A helical minibinder against a bacterial protein tyrosine phosphatase

The surface covered on this bacterial protein tyrosine phosphatase was formed by strands bearing leucine and valine side chains, bordered by loops and helices with a mixture of nonpolar, polar and charged groups. A 66-residue minibinder lay across it with two helices.

Target sequence: MSTEPKIRILYLCTGNSCRSQMAEAWTNHLKGHLIEARSAGVTPHGLDPGAVKAMAEAGLDISGQSSKDVDTLEHLEFDYVITLCDNAQRACPVFPAKTRVLHLPFDDPPRLAASARTEEEAMMHYRRVRDEIKAFVEKLPEVLTRDE

Starting binder sequence: NSLAFAIMLSFYRMYYGIREELRRFEAEREDEELDEEEREEERELRFALDALRRKLRRRGVEVPPL

Predicted structure:
């Protein structure tokens, strides 16, 4: 058990069903010695089965994670809030606050999967975004201090 | 606390991003019919927009309706 404070990251999506759950799981798995990650949504509507399946294929069991409203985490402190929705405004003014807000959009696998003709086609969207999120997490924490 | 401010800022940005996307759906509908997937996306965006407006109002931030 470390006595050194970890960087605390909140991943925020609209639904907290897929992208933010994957990011939470990857971050705690790959960088848990440096980072404590949580996730939440604006309109939580349950953990997405496709996300669970895609993460299990990569060796991570997220079935115990929960989809939750960001208001339930108001009592916690975070160093970063990272929005993953592709609908948020991309322009983000930098402001001098203790908690930094970043916008790093990823495609929404459940939405893309809704137009898929086969289960295999649907899962390709989940796997692609799973791996894109992993690649981002591998760059943590260094990428968080870039001025962009 | 700085988390509350960061969350409010995130809600504000998401609100206007979703509002802009919904305005594009309105313009598209006038030129052509939305398909079933587009209608479902529009409904989901409207639900999220309403939730964001309520969360912002609870924090003292008023935003225009769609």
């Amino acid at each position: 058990m470390s006595t050194e404070p970890k960087i605390r990251i909140l991943y925020l999506c609209t639904g907290n069903s897929c992208r933010s759950q994957m990011a939470e799981a990857w971050t705690n798995h790959l960088k848990g010695h440096l980072i404590e990650a949580r996730s939440a949504g604006v309109t939580p509507h349950g953990l997405d089965p496709g996300a669970v399946k895609a993460m299990a294929e990569a060796g991570l069991d997220i079935s115990g994670q929960s989809s939750k409203d960001v208001d339930t985490l108001e009592h916690l402190e975070f160093d970063y809030v990272i929005t993953l929705c592709d609908n948020a405004q991309r322009a983000c003014p930098v402001f001098p606050a203790k908690t930094r807000v970043l916008h790093l959009p990823f495609d929404d696998p459940p939405r893309l999967a809704a137009s898929a003709r086969t289960e295999e086609e649907a899962m390709m969207h989940y796997r692609r975004v799973r791996d894109e999120i992993k690649a981002f997490v591998e760059k943590l924490p260094e990428v968080l201090t870039r001025d962009e | 606390n700085s988390l509350a401010f960061a969350i409010m800022l995130s809600f504000y940005r998401m609100y206007y991003g979703i509002r802009e996307e919904l305005r594009r759906f309105e313009a598209e509908r006038e030129d052509e019919e939305l398909d079933e997937e587009e209608r479902e996306e529009e409904r989901e965006l409207r639900f999220a927009l309403d939730a964001l407006r309520r969360k912002l109002r609870r924090r003292g931030v008023e935003v225009p309706p769609l």

All complexes described here were modelled, and all binding outcomes were predicted from those models rather than measured. Each mutant was made from, and compared with, the best design up to that point, called the working design.

1. The binder received glutamine in place of Phe47, a second-helix residue that rested against target Thr43. The predicted effect was neutral, and the edit was not kept. Gln47 only grazed the threonine, while binder Arg13 picked up a contact with target His103. The aromatic contact with this loop probably contributed little.

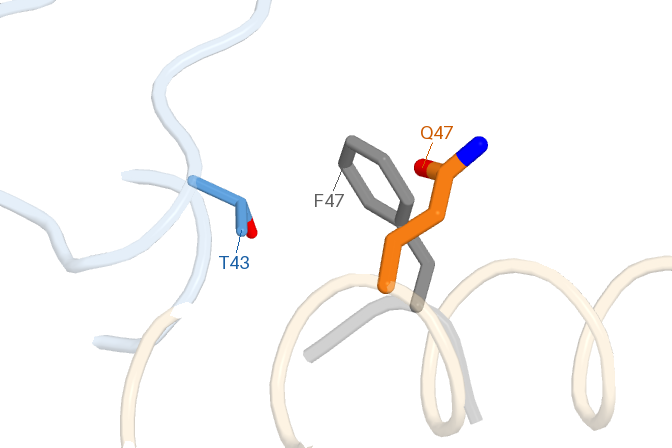
Glutamine in place of binder Phe47 beside target Thr43, with the old side chain gray, the new one orange and the target blue. Here and below, any dashes link polar atoms that lie close in one sampled model; the discussion ignores those that don't recur across predictions.

2. This mutant carried arginine in place of Met14 and lysine in place of Arg59. From the first helix, Met14 nestled among target Leu12, Thr14, Val42 and Cys85; from the second, Arg59 formed salt bridges with target Asp71 and Glu74. The mutant came out far behind in the prediction and was dropped. It could not be placed reliably on the target. A charge forced into a largely nonpolar site seemed the likelier cause, although neither edit was tried alone.

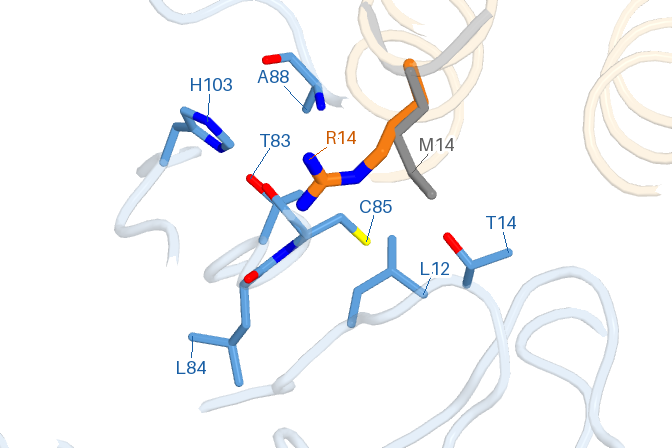
Arginine in place of binder Met14, laid onto the earlier design's pose, near target Leu12, Thr14, Thr83 and Cys85.

3. Tyrosine in place of Ile7 was combined with asparagine in place of Leu45. Ile7, in the first helix, lay against target Val70, and Leu45, in the second, just reached target Asn87. The mutant was expected to be a weaker binder and was set aside. Its binding position was uncertain. The larger, more polar tyrosine may have fitted poorly, or asparagine may have destabilized its helix.

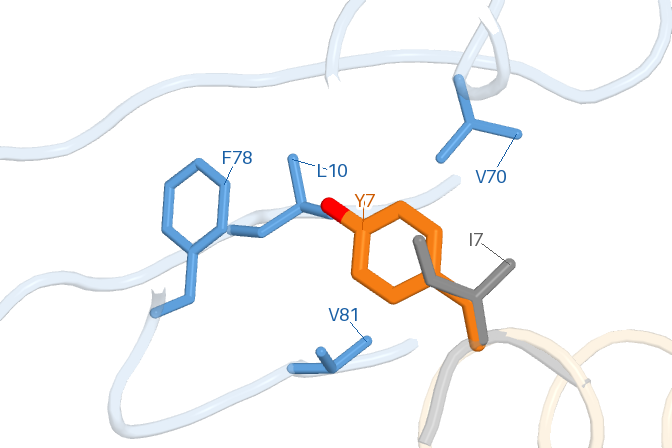
Tyrosine in place of binder Ile7, laid onto the earlier design's pose, among target Leu10, Val70, Phe78 and Val81.

4. The edit was tyrosine in place of Arg13, a first-helix residue in contact with target Cys92. The predicted effect was strongly positive, and the mutant became the working design. Tyr13 lay against target Cys92, Pro93 and His103, and its backbone formed a hydrogen bond with that of target Gln89. A flat ring probably complemented this junction of loop and strand better than a flexible, charged chain.

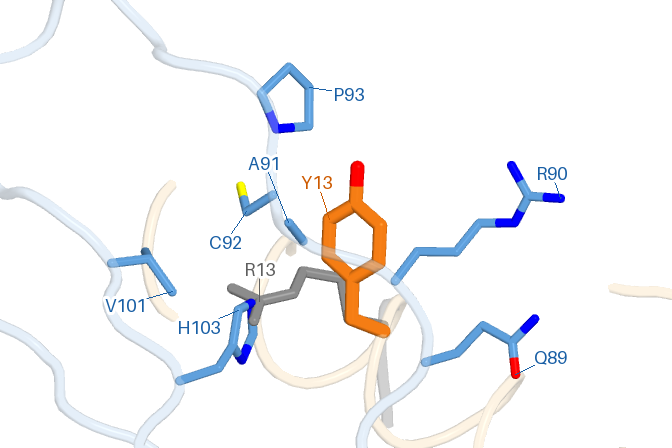
Tyrosine in place of binder Arg13, with target Gln89, Cys92, Pro93 and His103.

5. Near the start of the first helix, phenylalanine stood in place of Leu3, which had touched target Glu74 and Phe78. This mutant came out ahead in the prediction and was carried forward. Phe3 reached target Leu10, Phe78 and Val81, with a backbone hydrogen bond to target Thr99. Elsewhere, binder Glu21 gained a hydrogen bond to target Asn87, and binder Glu37 met target Ala114. The ring's reach toward the strands may have helped in this setting, as may those distant contacts.

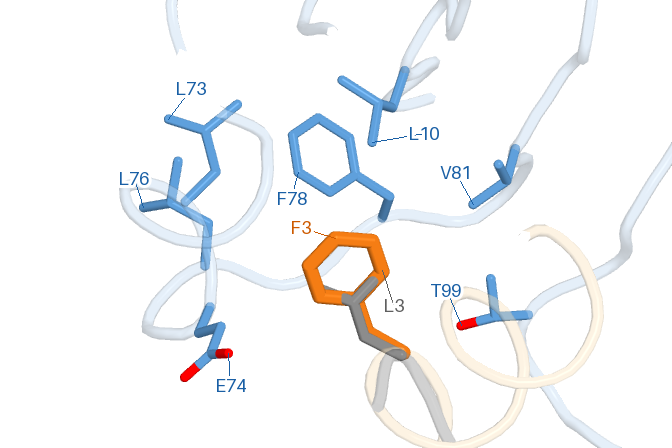
Phenylalanine in place of binder Leu3, with target Leu10, Glu74, Phe78, Val81 and Thr99.

6. The second helix received tyrosine in place of Lys55, which leaned on target Val42 and formed salt bridges with target Asp69 and Asp71. A large negative effect was predicted, so lysine stayed. Tyr55 touched target Val70 but made neither bridge. Binder Met14 lost target Leu12 and Val42, which met binder Phe11 and Ala51, respectively. Removing the positive charge beside two aspartates was the likely cost.

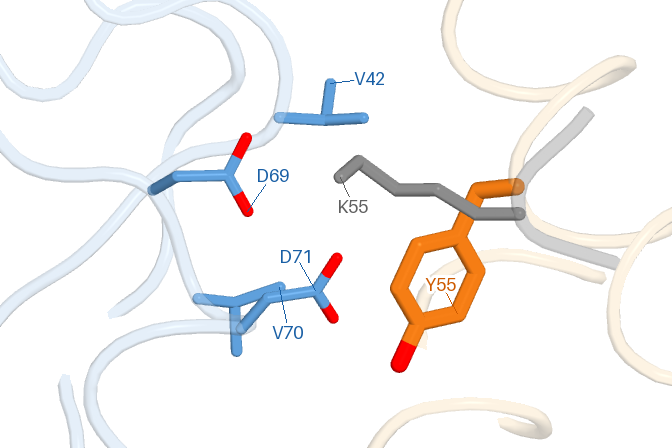
Tyrosine in place of binder Lys55, with target Val42, Asp69, Val70 and Asp71.

7. Arginine was put in place of both Tyr13 and Lys55. In the working design, Tyr13 touched target Cys92 and Val101 and shared a backbone hydrogen bond with Gln89, while Lys55 engaged target Val42, Asp69 and Asp71. The mutant was expected to be a much weaker binder and was not retained. Arg55 preserved the salt bridges and added a hydrogen bond to the Val42 backbone; Arg13 held Gln89 and Cys92 but not Val101. Given mutant 4, losing the ring probably explained much of the decline, though Arg55 was not assessed alone.

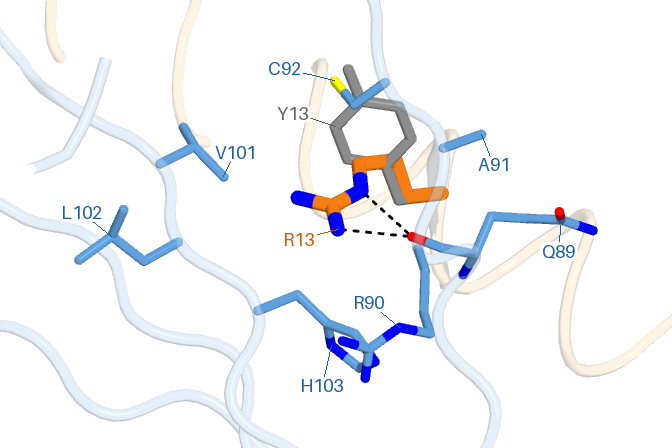
Arginine in place of binder Tyr13, with target Gln89, Cys92, Val101 and His103.

8. This mutant had leucine in place of Ala51, a second-helix residue that skimmed target Val42 and Thr43. It came out far behind in the prediction, and alanine remained. Leu51 pressed against both loop residues, but binder Ala48 lost its contact with target Thr14. The added bulk may have propped the helix away from the surface.

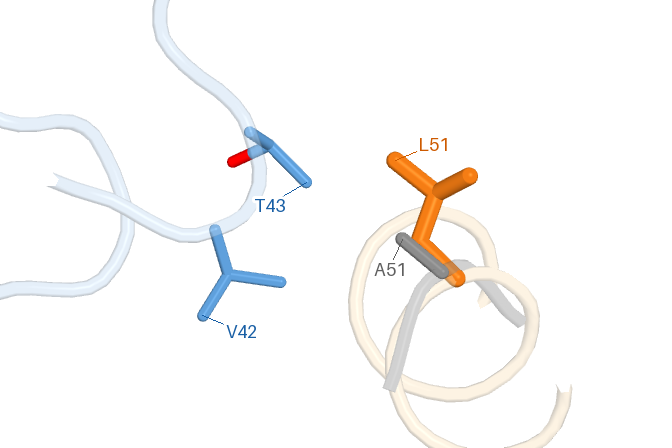
Leucine in place of binder Ala51, beside target Val42 and Thr43.

9. Methionine was introduced in place of Leu52, which sat against target Val42 from the second helix. The predicted effect was strongly negative, leaving the working design unchanged. Met52 still met the valine, yet binder Met14 and Ala48 both lost target Thr14. Leucine's particular shape may have seated the neighboring residues in a way that the unbranched, flexible methionine could not.

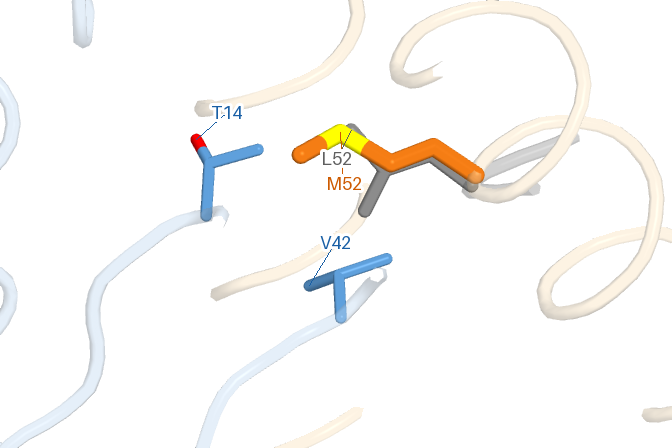
Methionine in place of binder Leu52, with target Thr14 and Val42.

10. Threonine in place of Ala48 accompanied isoleucine in place of Leu52. The original second-helix residues touched target Thr14 and Val42, respectively. The pair came out behind in the prediction and was discarded. Both local contacts survived, but packing was lost between binder Glu37 and target Ala114, and between binder Glu41 and target Arg111. Both new side chains branch next to the backbone, which suits helices less well, so either might have shifted this one.

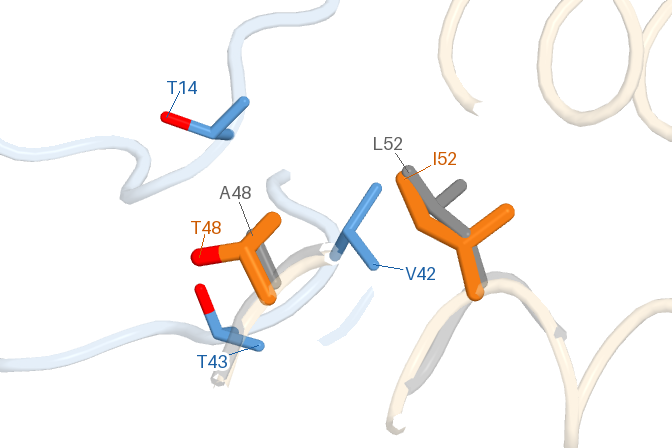
Threonine in place of binder Ala48 and isoleucine in place of binder Leu52, with target Thr14, Val42 and Thr43.

11. The first helix received leucine in place of Ile7 and alanine in place of Ser10. Ile7 contacted target Val70 and Val81, while Ser10 lightly brushed target Leu12, Val81, Thr83 and Val101. The mutant was expected to be a stronger binder and became the working design. Leu7 retained only Val70, and Ala10 brushed the same residues as serine, so the contacts did not explain the gain. Both edits favor helix formation, and alanine removed a hydroxyl from mostly nonpolar surroundings; either effect could have contributed.

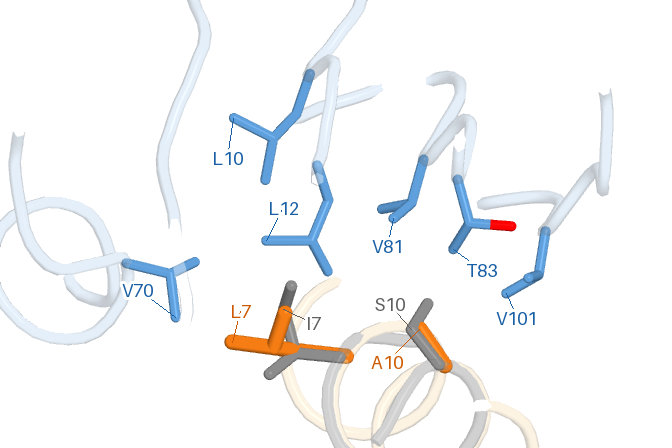
Leucine in place of binder Ile7 and alanine in place of binder Ser10, with target Leu12, Val70, Val81, Thr83 and Val101.

12. The edit was serine in place of Ile18, a first-helix residue in marginal contact with target Thr14 and Asn87. The prediction put the mutant far behind, and isoleucine was kept. No dependable arrangement of the complex emerged. The slight original contacts could not account for this, but isoleucine may have supported the binder's own fold.

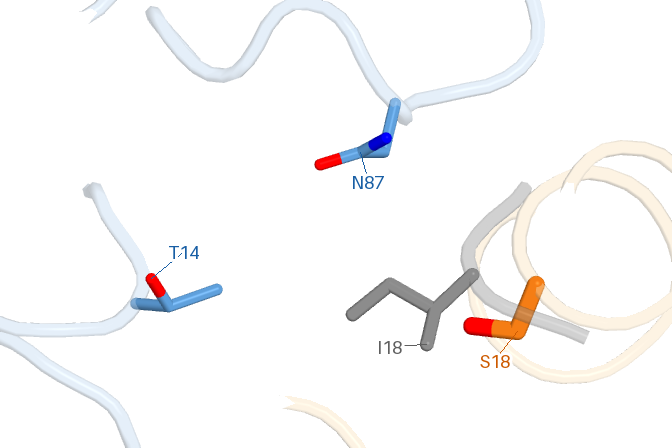
Serine in place of binder Ile18, laid onto the earlier design's pose, near target Thr14 and Asn87.

13. Lysine stood in place of Glu41, a second-helix residue that lay along target Arg111 and formed a salt bridge with it. The mutant came out about level in the prediction and was not adopted. Lys41 still touched the arginine, now bringing like charges together. Tolerance of this reversal suggested that the bridge was worth little, perhaps because water screened it.

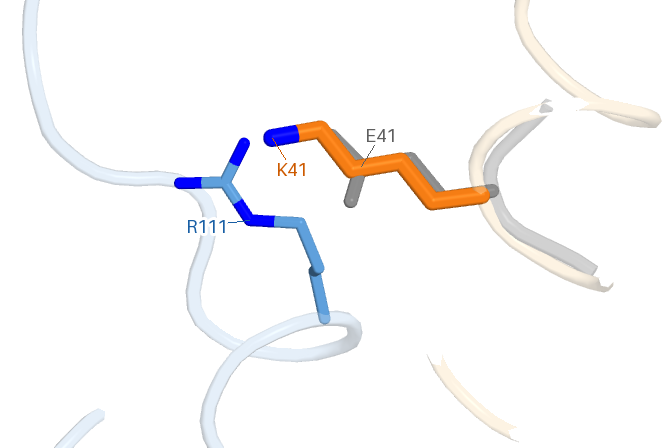
Lysine in place of binder Glu41, beside target Arg111.

14. The second helix carried tyrosine in place of Glu37 and phenylalanine in place of Lys55. Glu37 had rested on target Ala114 and Ser115, and Lys55 had touched target Val42 while pairing with Asp69 and Asp71. The predicted effect was negative, and neither edit went forward. Tyr37 kept Ala114, whereas Phe55 met target Val70 without salt bridges. Binder Met14 lost target Leu12 and Val42, and binder Tyr13 lost target His103. The resemblance to mutant 6 pointed to the missing charge, with the share of Tyr37 unresolved.

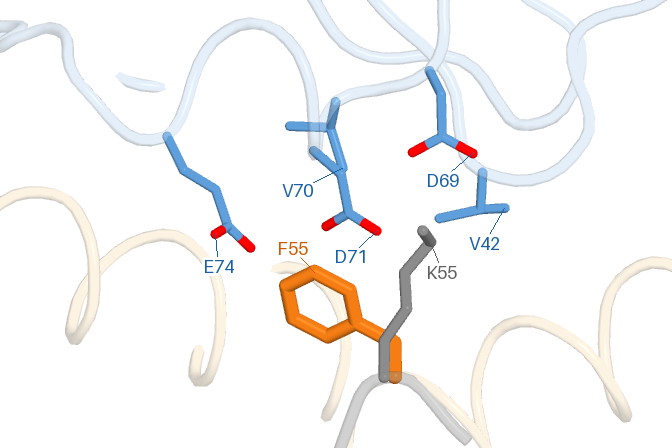
Phenylalanine in place of binder Lys55, with target Val42, Asp69, Val70 and Asp71.

15. This mutant had leucine in place of Phe3, which by then contacted target Leu10, Glu74, Leu76, Phe78 and Val81 and made a backbone hydrogen bond to Thr99. It was expected to bind about equally well, and phenylalanine stayed. Leu3 touched only Glu74 and Phe78, and binder Ser2 lost its hydrogen bonds to the backbone of target Lys98 and Thr99. These losses did not show in the outcome. The advantage seen in mutant 5 may have depended on context, since the same helix had now acquired Leu7 and Ala10.

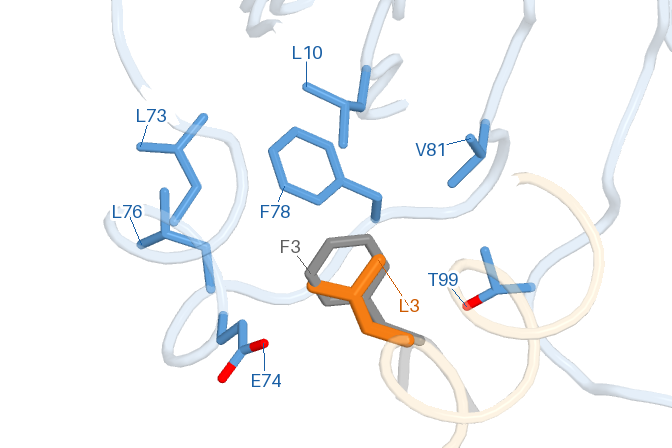
Leucine in place of binder Phe3, with target Leu10, Glu74, Leu76, Phe78 and Val81.

16. Aspartate in place of Phe3 was paired with asparagine in place of Glu21. Phe3 occupied the patch around target Leu10, Phe78 and Val81, and Glu21, farther along the first helix, just reached target Asn87. A much weaker binder was expected, and the mutant was dropped. Asp3 formed a salt bridge with target Arg100 but lay near the like charge of target Glu77, while Asn21 formed a hydrogen bond to Asn87. Binder Ser2 lost its hold on target Lys98 and the Thr99 backbone. The new polar contacts probably could not repay the lost nonpolar packing, although the edits were not separated.

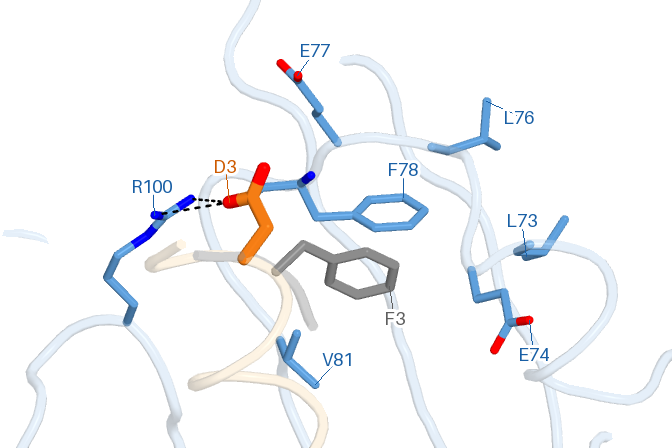
Aspartate in place of binder Phe3, with target Glu77, Phe78, Val81 and Arg100.

The best design overall was mutant 11, which combined phenylalanine in place of Leu3, leucine in place of Ile7, alanine in place of Ser10 and tyrosine in place of Arg13. It came out far ahead of the starting design in the prediction, and its interface was modelled with confidence.

Final binder sequence: NSFAFALMLAFYYMYYGIREELRRFEAEREDEELDEEEREEERELRFALDALRRKLRRRGVEVPPL

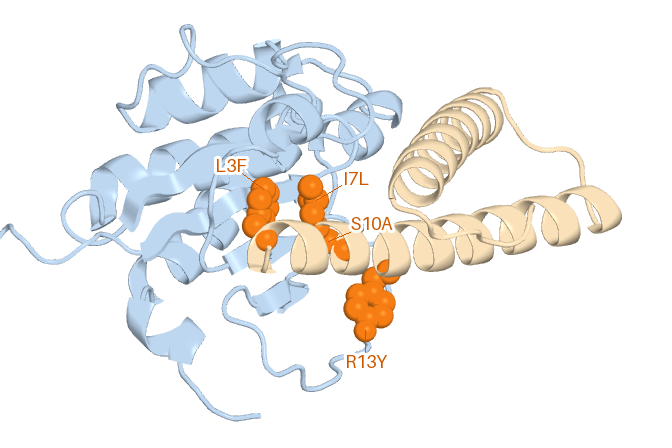
The whole final complex, with the target pale blue, the binder pale orange and the side chains that differ from the start as orange spheres.

Against this target, the predictions favored a largely nonpolar first helix laid over the strands and adjoining loops. The clearest gain came from tyrosine at binder position 13, near target Pro93 and His103. Position 3 suited a hydrophobic side chain beside target Phe78, with phenylalanine matching or bettering leucine. Binder Leu7 and Ala10 were favored as a pair, and Met14 filled the site around target Leu12 and Thr14. On the second helix, the predictions favored a small residue at 51 and leucine at 52, close to target Val42, and a positive charge at 55 facing target Asp69 and Asp71. Binder Arg58 and Arg59 paired with the same acidic edge, while positions 41 and 47 tolerated the edits tried.

The single changes that the predictions disfavored were arginine at binder position 13, serine at 18, bulk at 51, methionine at 52 and an aromatic ring at 55. Charges at 3 or 14, tyrosine at 7, and threonine at 48 with isoleucine at 52 also appeared worth avoiding, though that evidence came only from paired edits.